The target was a thyroglobulin type-1 domain-containing protein.

Target sequence: MCPSVTRRAGTGPCSRPRTMCERWQQSLLEHYGGSPRSDQYVPQCDVEGNFTPLQCHGDSGYCWCVDESGREIQGTRSEPGSTPPCKS

Starting binder: PEELIKEIKKLLKKVKKLLKKVYEHSKDETQTFYRQMKEEYESAKKKLKKIEKDGGSEEEIEKVLHNAEFIYRFLKREFEP

Backbone model:
Amino acid sequence: MCPSVTRRAGTGPCSRPRTMCERWQQSLLEHYGGSPRSDQYVPQCDVEGNFTPLQCHGDSGYCWCVDESGREIQGTRSEPGSTPPCKS
Amino acid sequence: PEELIKEIKKLLKKVKKLLKKVYEHSKDETQTFYRQMKEEYESAKKKLKKIEKDGGSEEEIEKVLHNAEFIYRFLKREFEP
């Protein structure tokens, strides 16, 4: 049984392949201890396991935009506390 | 402490090789991964050089070793044949 109503690849008792974003996220959370600081980056993944357009360091660090492949879009890096206008 | 430093050097050498392979093999798909792992590698290398010059506590050295091992295991998992 899958207790989550949303599809989340790579979690729970349902064996689903995890994407590179999800594997990276899990590994970094394990390494950092689950709560990344503002100078630690843990990739944010959407429900399909792709990089979300907006990526940030921790809770209040720098943010930037990424394309569909997870590549940083040059010139989109913002200051802490600001978010760039990323395409969704 | 010298044994730990040797181990860190060995791990960073392996990490450098794997980073090169990751970039060449998946440069269009993993550039964010590569950039972050390379930054972690460079940070560990810089910390090691400082420890070699000024000395460091065993705790500092073990932290650098742990970080280097993490980078290596993560990259190896992605590209191990």

All structures and binding outcomes described here were predicted by computation, and none was measured.

## Variant 1: positions 67 and 77

When the binder swaps Asn67Leu and Arg77Thr were modeled, the complex was destabilized. The first removed a polar amide from helix 3 and the second a positive charge. Neither binder could be placed reliably on the target, so no contact explained the loss. The starting sequence remained the working design.

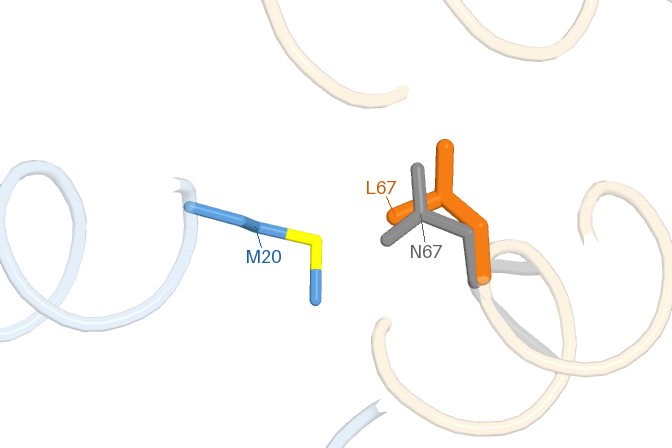
Asn67Leu and target Met20, with the old binder laid onto the new pose, the old side chain gray, the new one orange and the target residue blue. Each close-up shows one of several predicted models, with close polar atoms joined by dashes; some don't hold up in repeat predictions, and the text doesn't count them.

## Variant 2: positions 28, 36 and 70

The predicted affinity conferred by Asp28Ser, Gln36Val and Phe70Glu trailed that of the working design. The swaps removed a loop charge, put a branched hydrocarbon in helix 2 and replaced an aromatic ring in helix 3 with an acid. With the pose still uncertain, none could be singled out.

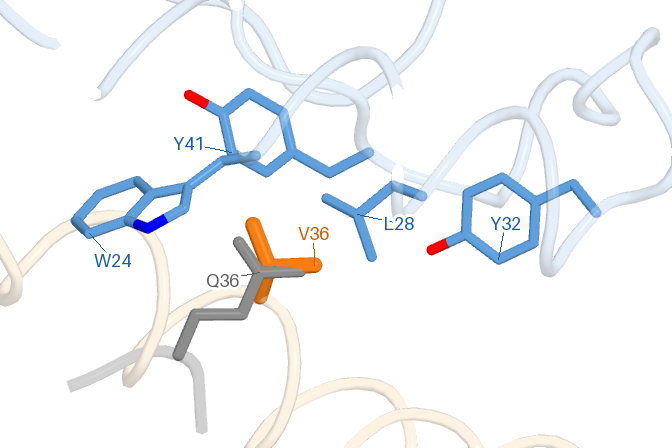
Gln36Val with target Trp24, Leu28, Tyr32 and Tyr41.

## Variant 3: positions 29 and 31

Glu29Ile with Gln31Tyr had essentially no effect on predicted binding. Making the binder's loop more hydrophobic produced no dependable pose, and neither swap was kept.

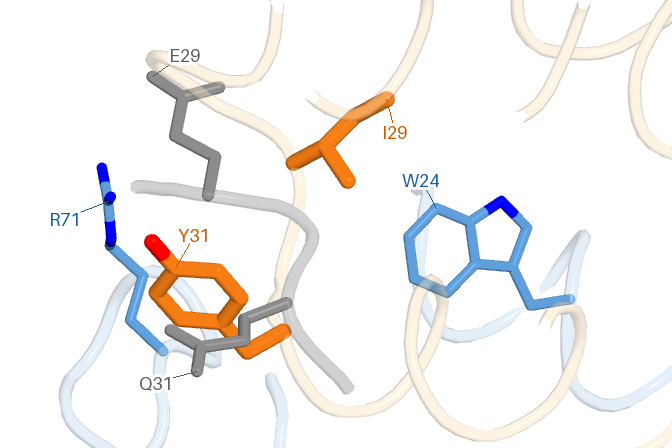
Glu29Ile and Gln31Tyr with target Trp24 and Arg71, the old binder overlaid on the new pose.

## Variant 4: positions 32 and 74

Modeling Thr32Gly with Phe74Trp gave a less stable complex. Glycine may have loosened helix 2, or tryptophan may have been too bulky on helix 3, but there were no trustworthy contacts to support either idea. Both swaps were dropped.

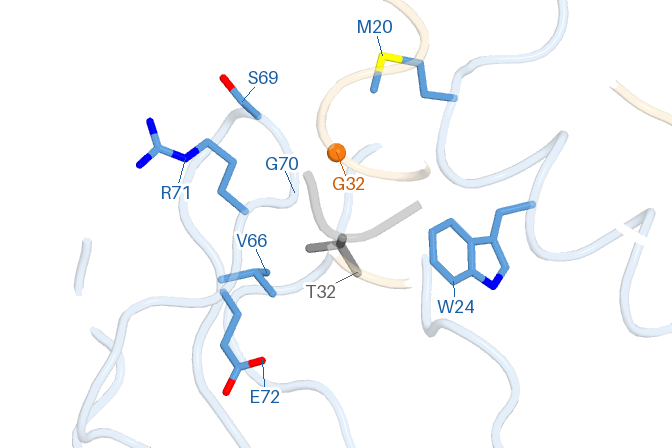
Thr32Gly with target Trp24, Val66, Gly70 and Glu72.

## Variant 5: positions 33 and 63

With Phe33Val and Lys63Asn, predicted affinity exceeded that of the working design. The binder now took a well-defined pose, in which Val33 on helix 2 rested against target Trp24, Tyr41 and Pro43. Asn63 on helix 3 made no lasting contact. The compact valine probably fitted among these rings better than phenylalanine, although the swaps were not tested separately. Both entered the working design.

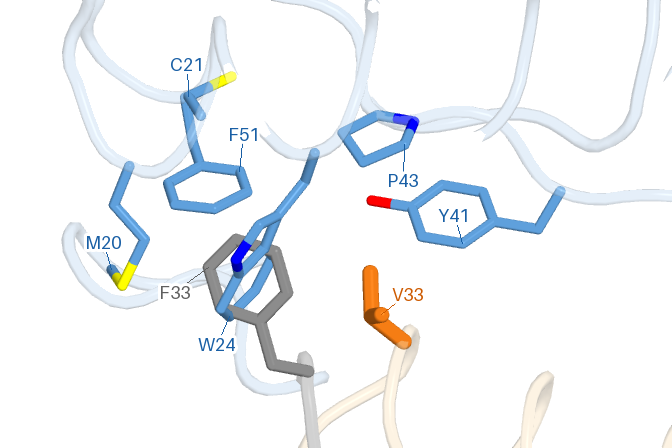
Phe33Val with target Met20, Trp24, Tyr41 and Pro43.

## Variant 6: positions 67 and 78

Asn67Ser with Glu78Arg greatly weakened predicted binding. On helix 3, Asn67 had hydrogen-bonded to target His31, while Glu78 had formed a salt bridge with target Arg23 and both packed against and hydrogen-bonded to target Trp24. The variant lacked a reliable pose and was discarded. Charge reversal beside Arg23 was a likely cause, though the shorter serine may have contributed.

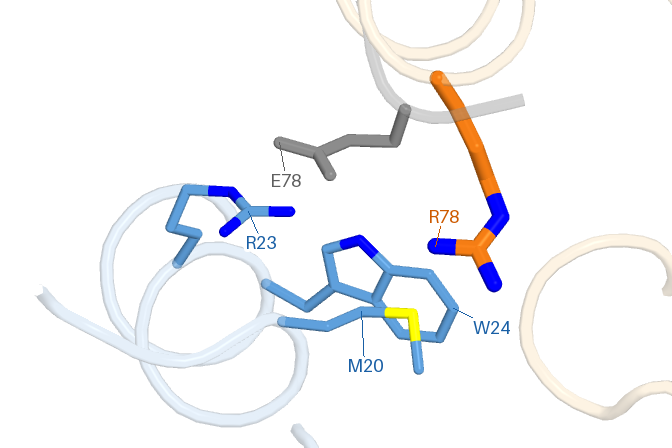
Glu78Arg with target Met20, Arg23 and Trp24, the variant overlaid on the earlier pose.

## Variant 7: positions 28 and 79

When Asp28Asn and Phe79Leu were modeled, the complex lost stability. In the binder's loop, Asn28 still lay against target Arg71, but the neutral amide could not keep aspartate's salt bridge. On helix 3, leucine gave up phenylalanine's contact with target Trp24. The side chain of binder Thr32 also lost its hydrogen bond to the backbone of target Gly70. Any of these losses could have mattered, and the working design stood.

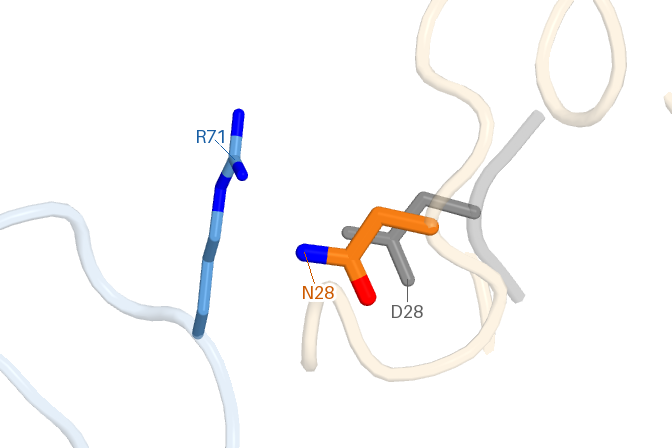
Asp28Asn with target Arg71.

## Variant 8: positions 32 and 33

The computed affinity with Thr32Ser and Val33Thr roughly equaled that of the working design. Ser32 preserved threonine's packing against target Tyr41 and Trp64 and its bonds to the Gly70 backbone. It hydrogen-bonded to Trp64 instead of Tyr41 and no longer touched target Glu72. The more polar Thr33 retained only Trp24 among valine's target partners. The interface apparently tolerated this exchange, but the pair was not adopted.

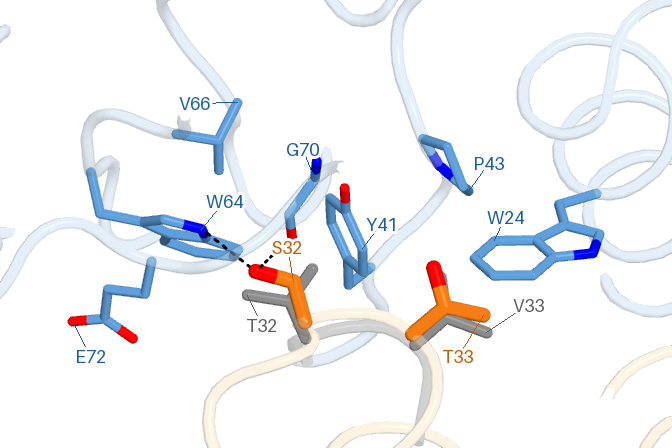
Thr32Ser and Val33Thr with target Trp24, Tyr41, Trp64 and Gly70.

## Variant 9: positions 30, 32 and 67

Thr30Asn, Thr32Ser and Asn67Asp together improved predicted binding. Loop residue 30 kept its backbone hydrogen bond with target Glu72, Ser32 behaved as in the previous variant, and Asp67 preserved the hydrogen bond to target His31. Elsewhere, binder Gln31 gained contact with target Gly70, and binder Gln36 with target Gln40. A carboxylate may have been a better partner for histidine, but the gain could be assigned only to the set. All three swaps were carried forward.

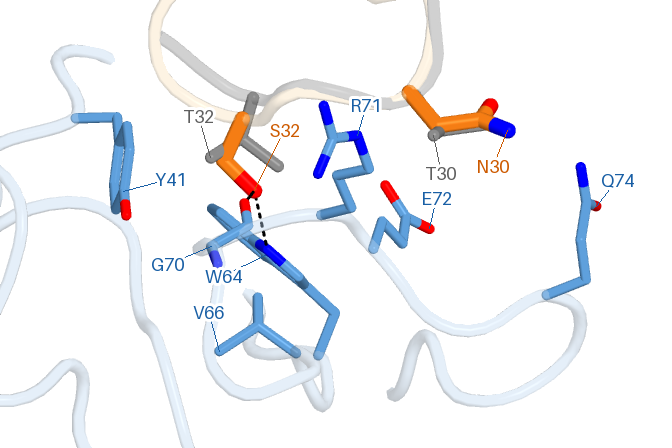
Thr32Ser and Thr30Asn with target Tyr41, Trp64, Gly70 and Glu72.

## Variant 10: positions 36 and 79

Introducing Gln36Phe and Phe79Asn severely destabilized the modeled complex. Gln36 had hydrogen-bonded to target Tyr32 and the Tyr41 backbone while lying against Gln40 and Tyr41, and binder Phe79 had rested on target Trp24. No dependable pose survived, plausibly because a ring had replaced an amide at a hydrogen-bonding site and an amide had replaced a ring at a hydrophobic one. The variant was set aside.

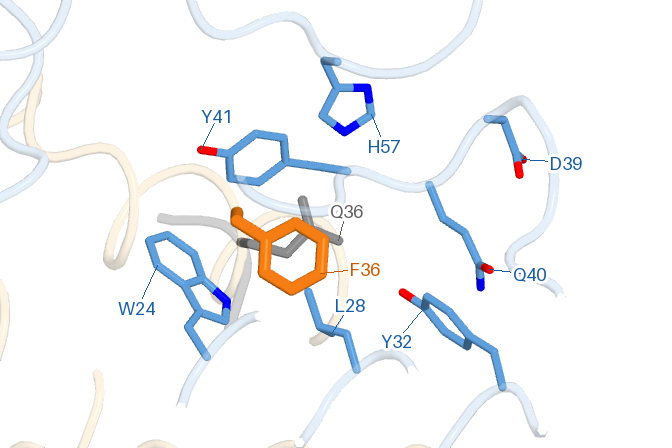
Gln36Phe with target Trp24, Tyr32, Gln40 and Tyr41.

## Variant 11: positions 40 and 67

With Glu40Leu and Asp67Leu, predicted affinity fell far below that of the working design. Glu40 on helix 2 had hydrogen-bonded to target Tyr32, and Asp67 to target His31. The binder adopted a different pose, with both leucines against target Leu28 and Leu40 still touching Tyr32. Hydrophobic contact apparently could not repay the lost hydrogen bonds, and the acids were retained.

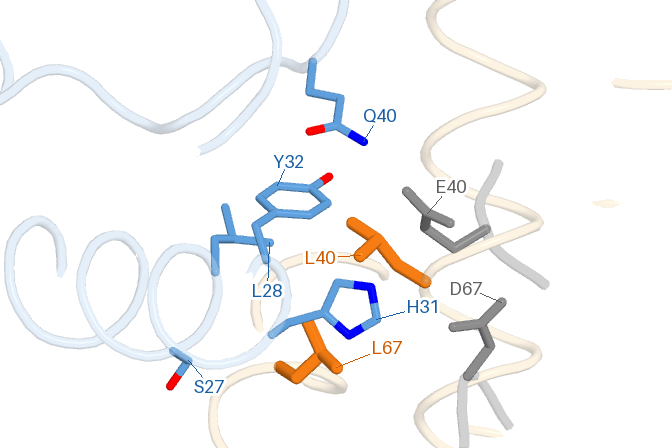
Glu40Leu and Asp67Leu with target Leu28, His31 and Tyr32.

## Variant 12: positions 23, 36 and 67

Tyr23Glu, Gln36His and Asp67Glu sharply weakened predicted binding. Tyr23 on helix 1 had made no persistent target contact, whereas Gln36 had hydrogen-bonded to target Tyr32 and Tyr41, and Asp67 to target His31. Altered side-chain shape and reach may have disrupted those bonds, but the pose was too uncertain to tell. None of the swaps was kept.

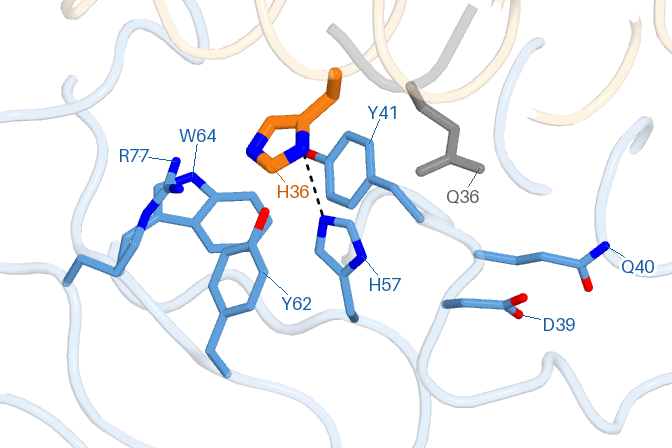
Gln36His with target Gln40, Tyr41, His57 and Trp64.

## Variant 13: positions 37 and 62

When Met37Asn and Glu62Lys were modeled, the complex was stabilized. On helix 2, Met37 had only grazed target Leu28, and Asn37 merely brushed target Trp24. Position 62 on helix 3 had no steady partner before or after, so direct contacts explained little.

The pose shifted, however. Binder Asn30, Ser32 and Arg35 gained contacts with target Gln74, Phe51 and Glu72, respectively. Binder Gln31 stopped packing against target Trp24 and Gly70, and Ser32 against target Tyr41. The benefit probably came from this reseating, and both swaps joined the working design.

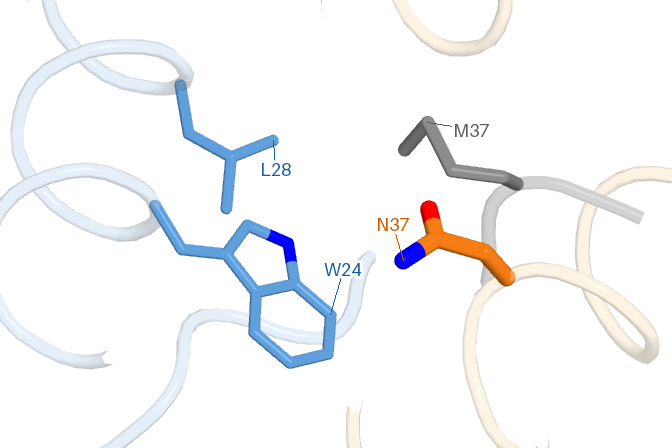
Met37Asn with target Trp24 and Leu28.

## Variant 14: positions 36 and 40

The affinity predicted for Gln36His with Glu40Gln trailed that of the working design. In the shifted pose, Gln36 lay against target Trp24, Tyr41 and Trp64 and hydrogen-bonded to Glu72, and histidine did the same. Binder Glu40 had only skimmed target Tyr41 and His57, and Gln40 skimmed His57 alone. The lost charge may have mattered, but the contacts gave no clear explanation. The pair was dropped.

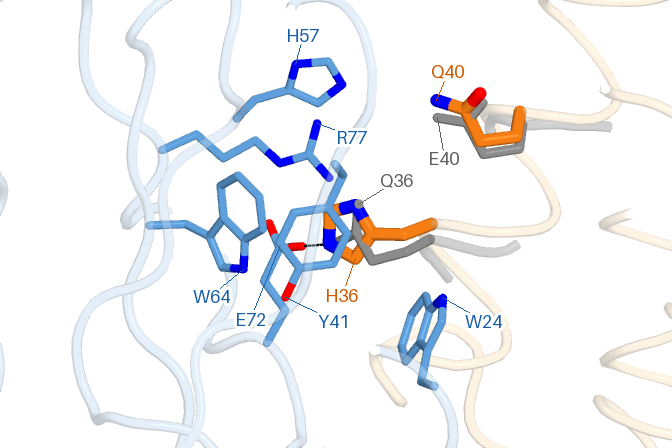
Gln36His and Glu40Gln with target Tyr41, His57, Trp64 and Glu72.

## Variant 15: positions 36 and 48

Gln36His with Leu48Phe left predicted binding about the same. His36 again reproduced glutamine's contacts, while position 48, farther along helix 2, did not engage the target with either side chain. Histidine thus seemed tolerable in this pose, which suggested that Glu40Gln had caused the previous loss. The working design was unchanged.

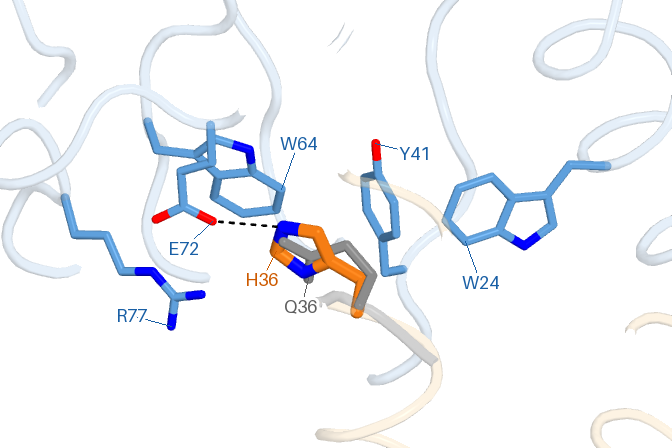
Gln36His with target Trp24, Tyr41, Trp64 and Glu72.

## Variant 16: positions 36 and 66

Combining Gln36His with His66Ser destabilized the modeled complex. His66 on helix 3 had packed against target His31 and Tyr32 and hydrogen-bonded to both the side chain and backbone of His31. Serine still bonded to that side chain but lost the rest. His36 no longer reached target Trp64 or Glu72.

The binder's loop also changed partners: Asp28 packed against target Ser69 instead of Arg71, Glu29 met target Met20 and Phe51, and Asn30 lost its hold on target Glu72 and Gln74. Because His36 had just been tolerated, removal of the ring at position 66 was the likelier cause. Neither swap was adopted.

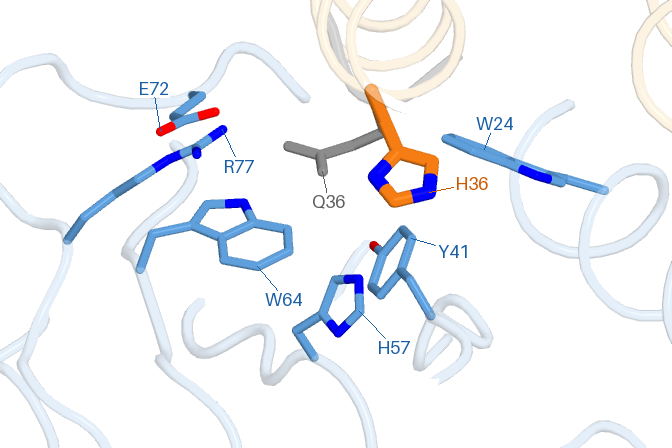
Gln36His with target Trp24, Tyr41, His57, Trp64 and Glu72.

## The resulting design

Variant 13 was the best overall, with predicted binding far better than that of the start. It carried Thr30Asn, Thr32Ser, Phe33Val, Met37Asn, Glu62Lys, Lys63Asn and Asn67Asp.

Final binder: PEELIKEIKKLLKKVKKLLKKVYEHSKDENQSVYRQNKEEYESAKKKLKKIEKDGGSEEEIKNVLHDAEFIYRFLKREFEP

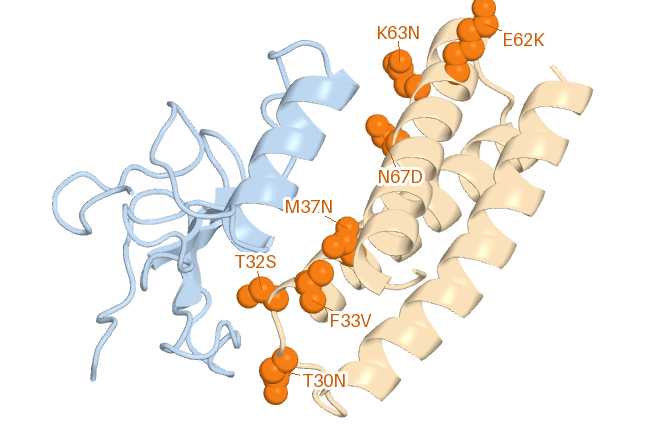
The final complex, with the target pale blue, the binder pale orange and side chains that differ from the start as orange spheres.

The predictions favored compact residues early in binder helix 2, with serine or threonine at 32 bonding to the backbone of target Gly70, and valine at 33 against target Met20 and Trp24. Position 36 suited glutamine, or histidine in the final pose, which could lie among the target's aromatic rings and still hydrogen-bond to its Glu72. On helix 3, rings were favored: His66 against target His31 and Tyr32, and Phe70, Phe74 and Phe79 along the target helix spanning Met20 to Tyr32.

Around this core, binder acids Asp28, Glu39, Asp67 and Glu78 paired with target Arg71, Arg77, Arg37 and Arg23, respectively, and binder Arg35 paired with target Glu72. Because swaps always came in groups, these preferences remained inferences. The predictions disfavored variants that neutralized or reversed the acids at 28 and 78, removed rings at 66, 70 or 79, or put purely hydrophobic side chains at 36, 40 or 67.